Scientist: The target is the outer membrane protein assembly factor BamE domain-containing protein from Brevundimonas, with this sequence: MIRLTSAAFAAALVLSGCASIGTNYNPAVLAQLTPGMTEAEVIARMGTPNSRTVLHDGTTSLMWLHSSATAFGTGGAKSAAILLDRDGRFVRVITTTETKLN

The starting minibinder is: GGAAAAAAAIAAKIMPQMMNLMKNEIKQMAKDFRDYFYDYYDYDDYYDYYYEFLRDLKRMLRDMIREMKRQFSKMIAQILEEILANA

In silico complex, binder last:
Amino acid sequence: MIRLTSAAFAAALVLSGCASIGTNYNPAVLAQLTPGMTEAEVIARMGTPNSRTVLHDGTTSLMWLHSSATAFGTGGAKSAAILLDRDGRFVRVITTTETKLN
Amino acid sequence: GGAAAAAAAIAAKIMPQMMNLMKNEIKQMAKDFRDYFYDYYDYDDYYDYYYEFLRDLKRMLRDMIREMKRQFSKMIAQILEEILANA
């Protein structure tokens, strides 16, 4: 879930005036996921999901959320969710969103 | 001295912005999942699927906010240790 140690988080904040949390996945990679990819293959491309939900029909949803902000009022957030079938294979993207802070 | 005050001021500016951004993303994800479950699960189970997801989505938000607060708290504690070591 969390990529930064406390010391690395503090150093980044002091040096740059910015902070981030969550998995900073590449949205272009999300668009390249193809049906039948295994969960491991999806994670290798997207990074560790922030949440994993097994639904009562045996399907699984993987979710990523990343947020960042600077002391200058810039930043943003992005999120994605995908569905895996009962065999752990990629089915589709459920949602993808991005918000920019102005 | 002045480095600790600057770091605390930066944290006070950044933390509410990140919290609001995460909350807004969670709201949008919840809406998109509601629409997805409505479209793909027209049976009696639609609400059960939606609420399973919503519960985990709220948990993810809570856990990420808690971790963010922990990292900011550790940064402040490290700065205080530096100040006390220089006294």
């Amino acid at each position: 879930m969390i990529r930064l140690t406390s010391a690395a988080f503090a150093a980044a904040l002091v040096l740059s005036g910015c902070a981030s949390i969550g998995t900073n996945y590449n949205p272009a990679v999300l668009a390249q996921l193809t049906p039948g990819m295994t969960e491991a293959e999806v994670i290798a491309r997207m990074g560790t999901p922030n949440s994993r939900t097994v639904l009562h029909d045996g399907t699984t949803s993987l979710m990523w959320l990343h947020s960042s902000a600077t002391a200058f009022g810039t930043g943003g957030a992005k999120s994605a969710a995908i569905l895996l079938d009962r065999d752990g294979r990629f089915v589709r993207v459920i949602t993808t969103t991005e918000t920019k802070l102005n | 001295g002045g480095a600790a005050a600057a770091a605390a001021a930066i944290a006070a500016k950044i933390m509410p912005q990140m919290m609001n951004l995460m909350k807004n993303e969670i709201k949008q994800m919840a809406k998109d999942f509601r629409d997805y479950f409505y479209d793909y699960y027209d049976y009696d189970d639609y609400y059960d699927y939606y609420y399973e997801f919503l519960r985990d989505l709220k948990r993810m938000l809570r856990d990420m906010i808690r971790e963010m607060k922990r990292q900011f708290s550790k940064m402040i504690a490290q700065i205080l240790e530096e100040i006390l070591a220089n006294a």

Colleague: Every structure and outcome we discuss is a prediction, not a measurement.

Scientist: What does L57M/M60L/D63N do in the binder's second helix?

Colleague: The modelled interaction gets weaker. Met57 rests against target Met63, which leucine only grazed, but Leu60 loses methionine's contact with target Leu65, perhaps through shorter reach. Position 63 makes no lasting contact either way. The starting sequence remains the working design.

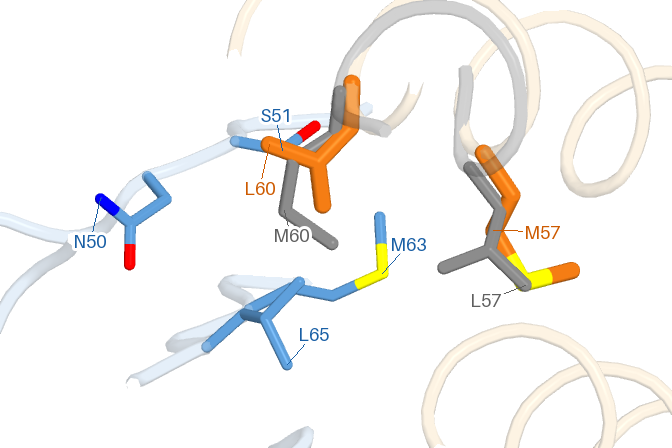
M60L and L57M near target Asn50, Ser51, Met63 and Leu65, with old side chains gray, new ones orange and target residues blue. The close-ups each come from a single predicted structure, whose polar contacts are dashed; the discussion ignores those that don't recur across predictions.

Scientist: And M64K/E67L/M68D, further along?

Colleague: Computed binding goes down sharply. No reliable pose emerges, so the new contacts are unknown. Binder Met64 lay against target Ile21, Asn50 and Leu65, and the other two also bordered Ile21. Charges at 64 and 68 may suit that greasy patch poorly.

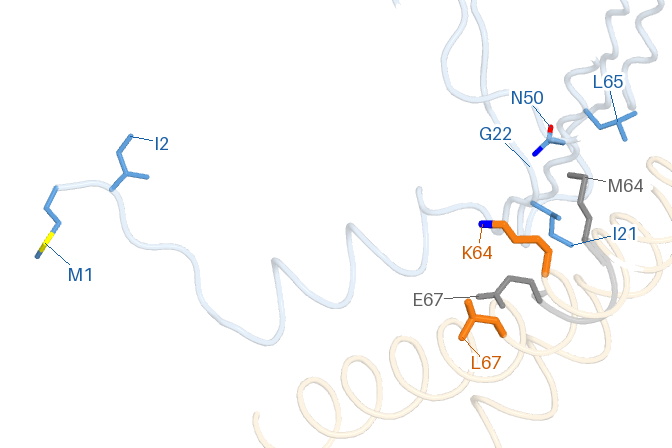
M64K and E67L near target Ile2, Ile21, Asn50 and Leu65.

Scientist: What about D32K/F53V, one swap in each helix?

Colleague: The modelled interaction gets much stronger, and this becomes the working design. Lys32 trades aspartate's hydrogen bond to target Thr95 for packing along Thr95 and Thr97. Val53 largely leaves target Met63, while binder Phe33 and Leu57 now meet it. Removing the ring may let them settle, but neither swap can be credited alone.

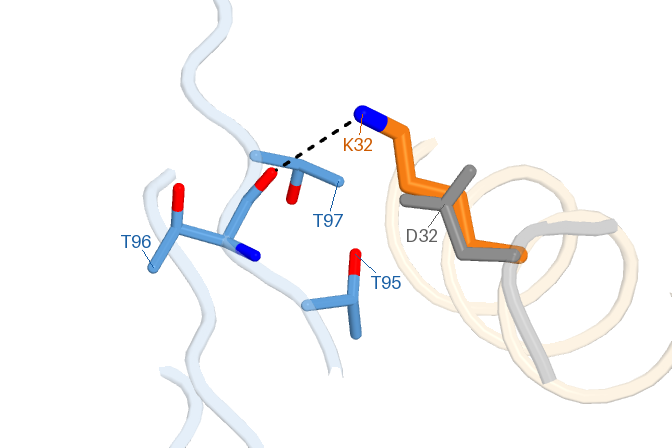
D32K beside target Thr95, Thr96 and Thr97.

Scientist: How does M22L/D48E/M64H fare?

Colleague: Computed binding goes up, so all three carry forward. The pose shifts, and Leu22, in the first helix, meets target Leu65 instead of Ile21. His64 keeps methionine's contacts with target Ile21 and Leu65, adds His66 and hydrogen-bonds to Ser67. A ring that both packs and bonds plausibly suits this mixed surface. Position 48 still just brushes target His56.

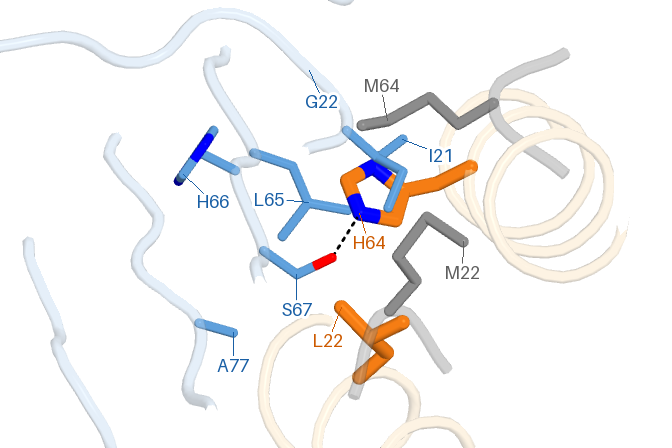
M64H and M22L near target Ile21, Leu65, His66 and Ser67.

Scientist: What comes of Q17A/D63R?

Colleague: It is predicted to be neutral, so the working design stands. Position 17 hardly reaches target Leu101 either way. Arg63 gains a hydrogen bond to the target's Asn50 backbone, without evident benefit.

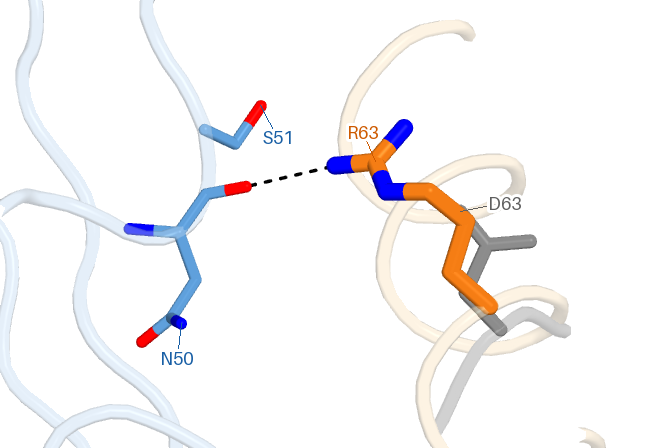
D63R beside target Asn50 and Ser51.

Scientist: And M18Q/E25D in the first helix?

Colleague: The modelled interaction gets far weaker. Met18 sat against target Ala69 and Leu101. Gln18 loses Leu101 and bonds to the target backbone at Ser68 and Gly76, which may not repay burying a polar amide. The shorter Asp25 keeps glutamate's hydrogen bonds to target Ser79 and Thr97 but loses Thr99.

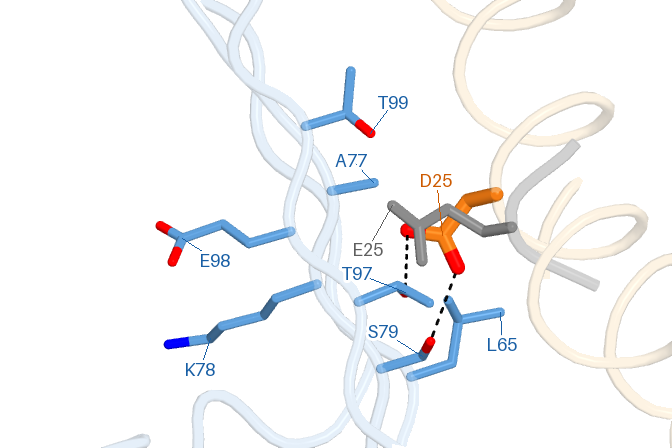
E25D near target Ser79, Thr97 and Thr99.

Scientist: What about M18Q/E25D/Q28K?

Colleague: Computed binding again falls far below the working design's. Gln18 and Asp25 behave as before. Lys28 lies against target Thr97, which glutamine only skimmed, and bonds to Thr99, but that does not rescue the pair.

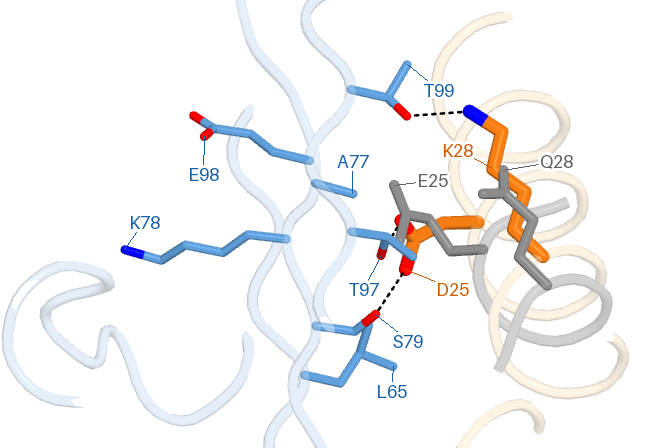
E25D and Q28K near target Ser79, Thr97 and Thr99.

Scientist: How about H64F/E67R/A85V in the second helix?

Colleague: That mutant is predicted to be deleterious. The pose moves, and Phe64 still covers target Ile21 and Leu65 but cannot hydrogen-bond to Ser67, a possible cause. Arg67 loosens glutamate's contact with target Ile21, while position 85 stays off the interface.

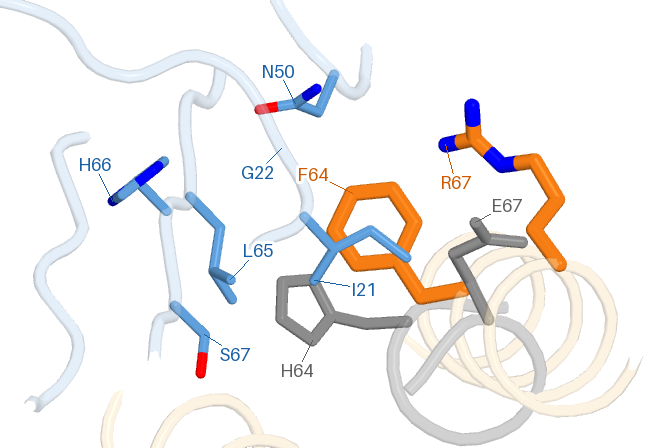
H64F and E67R near target Ile21, Leu65 and Ser67.

Scientist: What happens with I14G/E25D/Y41D?

Colleague: Computed binding goes down. Gly14 gives up isoleucine's packing on target Gly73 and Leu101, and glycine also tends to destabilize helices. Asp25 bonds only to target Thr97. In the binder's loop, Asp41 loses tyrosine's hydrogen bond to target Asp57. Any of these could contribute.

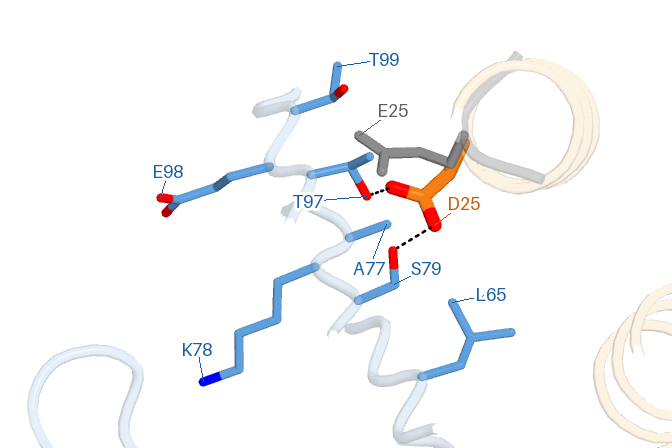
E25D beside target Ser79, Thr97 and Thr99.

Scientist: And L21A/E67Q?

Colleague: The modelled interaction is about unchanged. Ala21 keeps target Thr99 but loses Gly76, Ala77 and Leu101, while binder Asn24 gains a bond to Thr99, perhaps compensating. Gln67 touches target Ile21 as glutamate did.

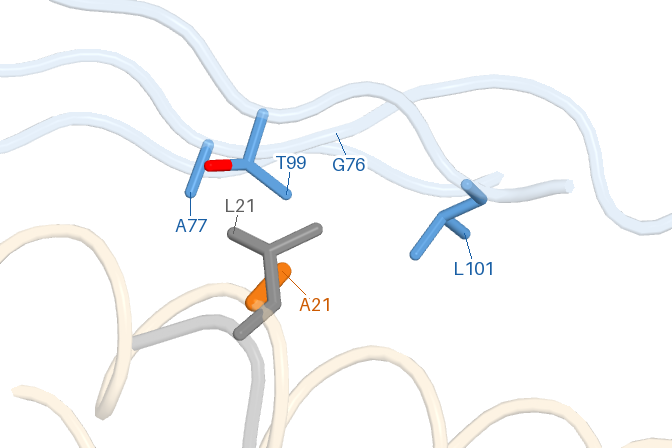
L21A near target Gly76, Ala77, Thr99 and Leu101.

Scientist: What does Y36F/Y49F/F72L do?

Colleague: Computed binding holds level. Phe36 retains target Leu83, Arg92 and Ile94. Phe49 stays against target Leu55, His56 and Asp57 but loses the bond to His56, so both hydroxyls look dispensable. Leu72 keeps target Ala19 and drops Ala69.

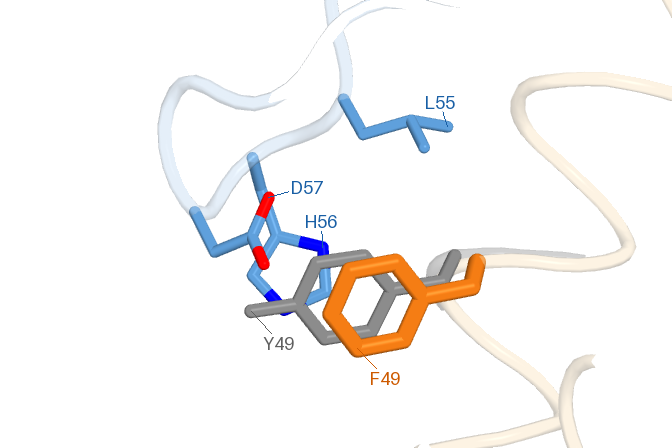
Y49F beside target Leu55, His56 and Asp57.

Scientist: How does L21F/L57F come out?

Colleague: It is predicted to be strongly deleterious. Phe21 keeps leucine's contacts except target Thr99, and Phe57 still meets target Met63. However, binder Met29 loses target Met63 and Ala81, and binder Leu22 loses target Leu65. One or both rings may be wedging the first helix away.

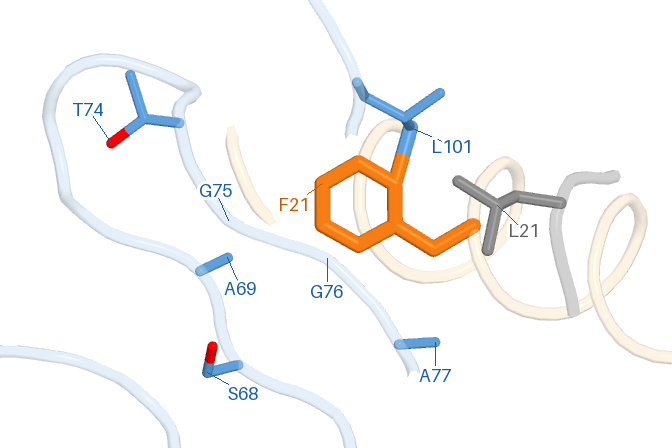
L21F near target Gly76, Ala77 and Leu101.

Scientist: What about E25D/K32N?

Colleague: Computed binding barely moves. Asp25 bonds to target Thr97 and Thr99 but not Ser79. Asn32 stays on target Thr95 and adds a hydrogen bond there. Aspartate can thus be tolerated at 25, which casts suspicion on M18Q in the earlier mutants.

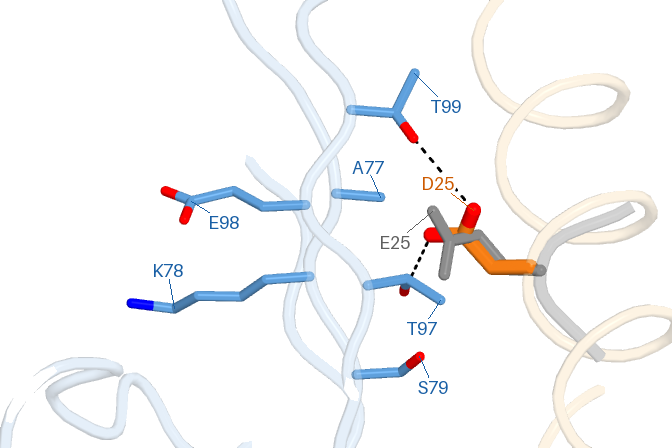
E25D among target Ser79, Thr97 and Thr99.

Scientist: And E25L/F33M/M60L?

Colleague: This is predicted to be neutral. Leu25 replaces glutamate's hydrogen bonds with packing on target Ala77, Lys78, Thr97 and Thr99, and threonine's methyl group may make that a fair exchange. Met33 keeps target Met63, Ala81 and Ile94 but loses Ser61. Leu60 loses target Ser51 and Met63 but holds Asn50 and, this time, Leu65.

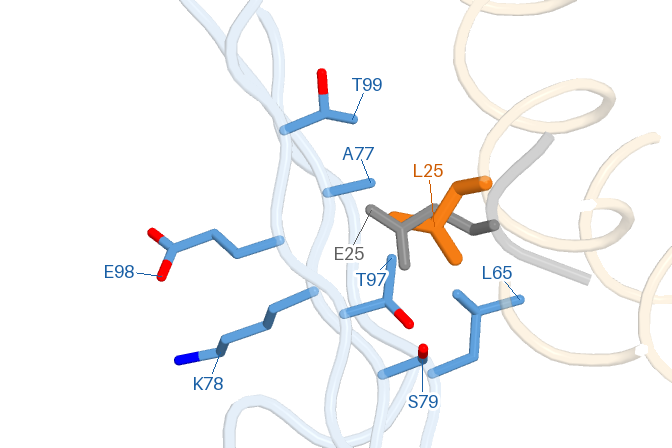
E25L near target Ala77, Lys78, Thr97 and Thr99.

Scientist: What is the effect of K32D/H64M/Q71S?

Colleague: The modelled interaction gets weaker, and the pose shifts. Asp32 regains its bond to target Thr95, but Met64 loses histidine's bond to target Ser67 and its contacts with Ile21 and His66. Ser71 gives up glutamine's hold on target Ala19, Ile21 and the Ser20 backbone, touching Phe9 instead. The cost may be shared.

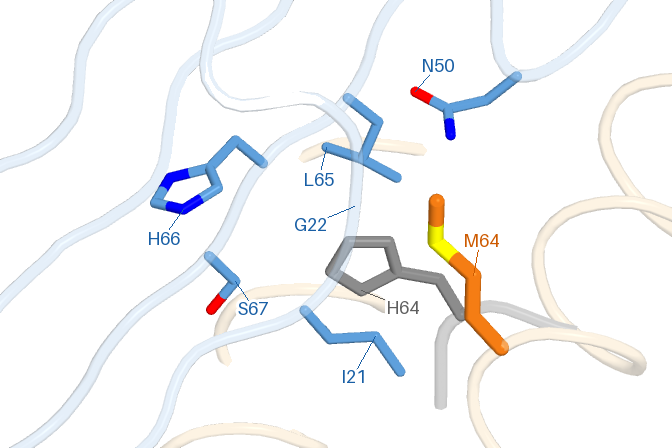
H64M near target Ile21, Leu65, His66 and Ser67.

Scientist: And M18Q/N24L?

Colleague: Computed binding goes down steeply. In a shifted pose, Gln18 again loses target Leu101, now bonding to Ser67 and the Ala19 backbone. Leu24 reaches target Thr99, where asparagine had no lasting contact. All the M18Q mutants fare much worse, which implicates that swap, though it never appears alone.

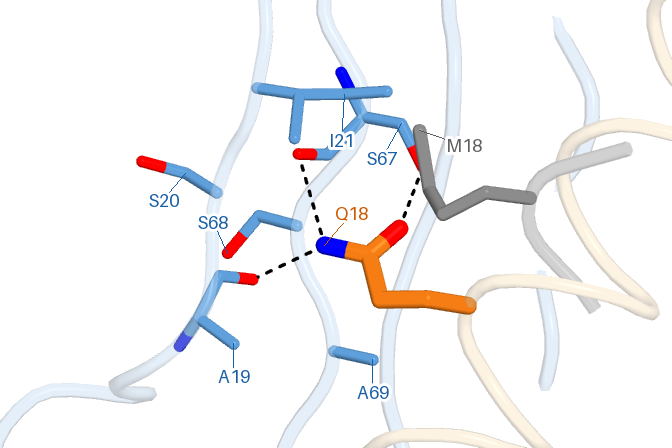
M18Q near target Ala19, Ser67 and Ala69, with the old binder laid onto the new pose.

Scientist: Which design is best overall?

Colleague: The working design carrying M22L/D32K/D48E/F53V/M64H, with a confident pose and much stronger predicted binding than the start: GGAAAAAAAIAAKIMPQMMNLLKNEIKQMAKKFRDYFYDYYDYDDYYEYYYEVLRDLKRMLRDHIREMKRQFSKMIAQILEEILANA

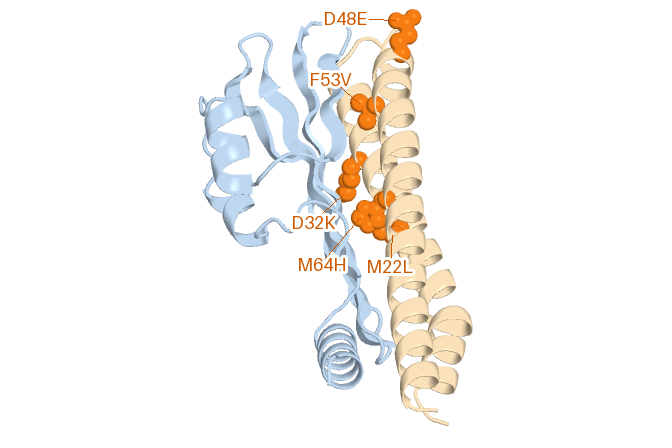
The final complex, with the target pale blue, the binder pale orange and side chains changed from the start as orange spheres.

Scientist: So what does this target want from a binder?

Colleague: The predictions favor two helices laying hydrophobic side chains across its strands, with binder positions 29, 33, 57 and 60 gathered around target Met63. They favor methionine at 18, against target Ala69 and Leu101, and histidine at 64, packing on target Ile21 and Leu65 while bonding to Ser67. Lysine at 32 and valine at 53 help as a pair, although asparagine also serves at 32. Position 25 accepts an acid or leucine, and 36 and 49 accept either tyrosine or phenylalanine.

They disfavor glutamine at 18, phenylalanines at 21 and 57 together, and probably charges at 64 and 68. Since these swaps all come in combinations, each single-position preference is an inference.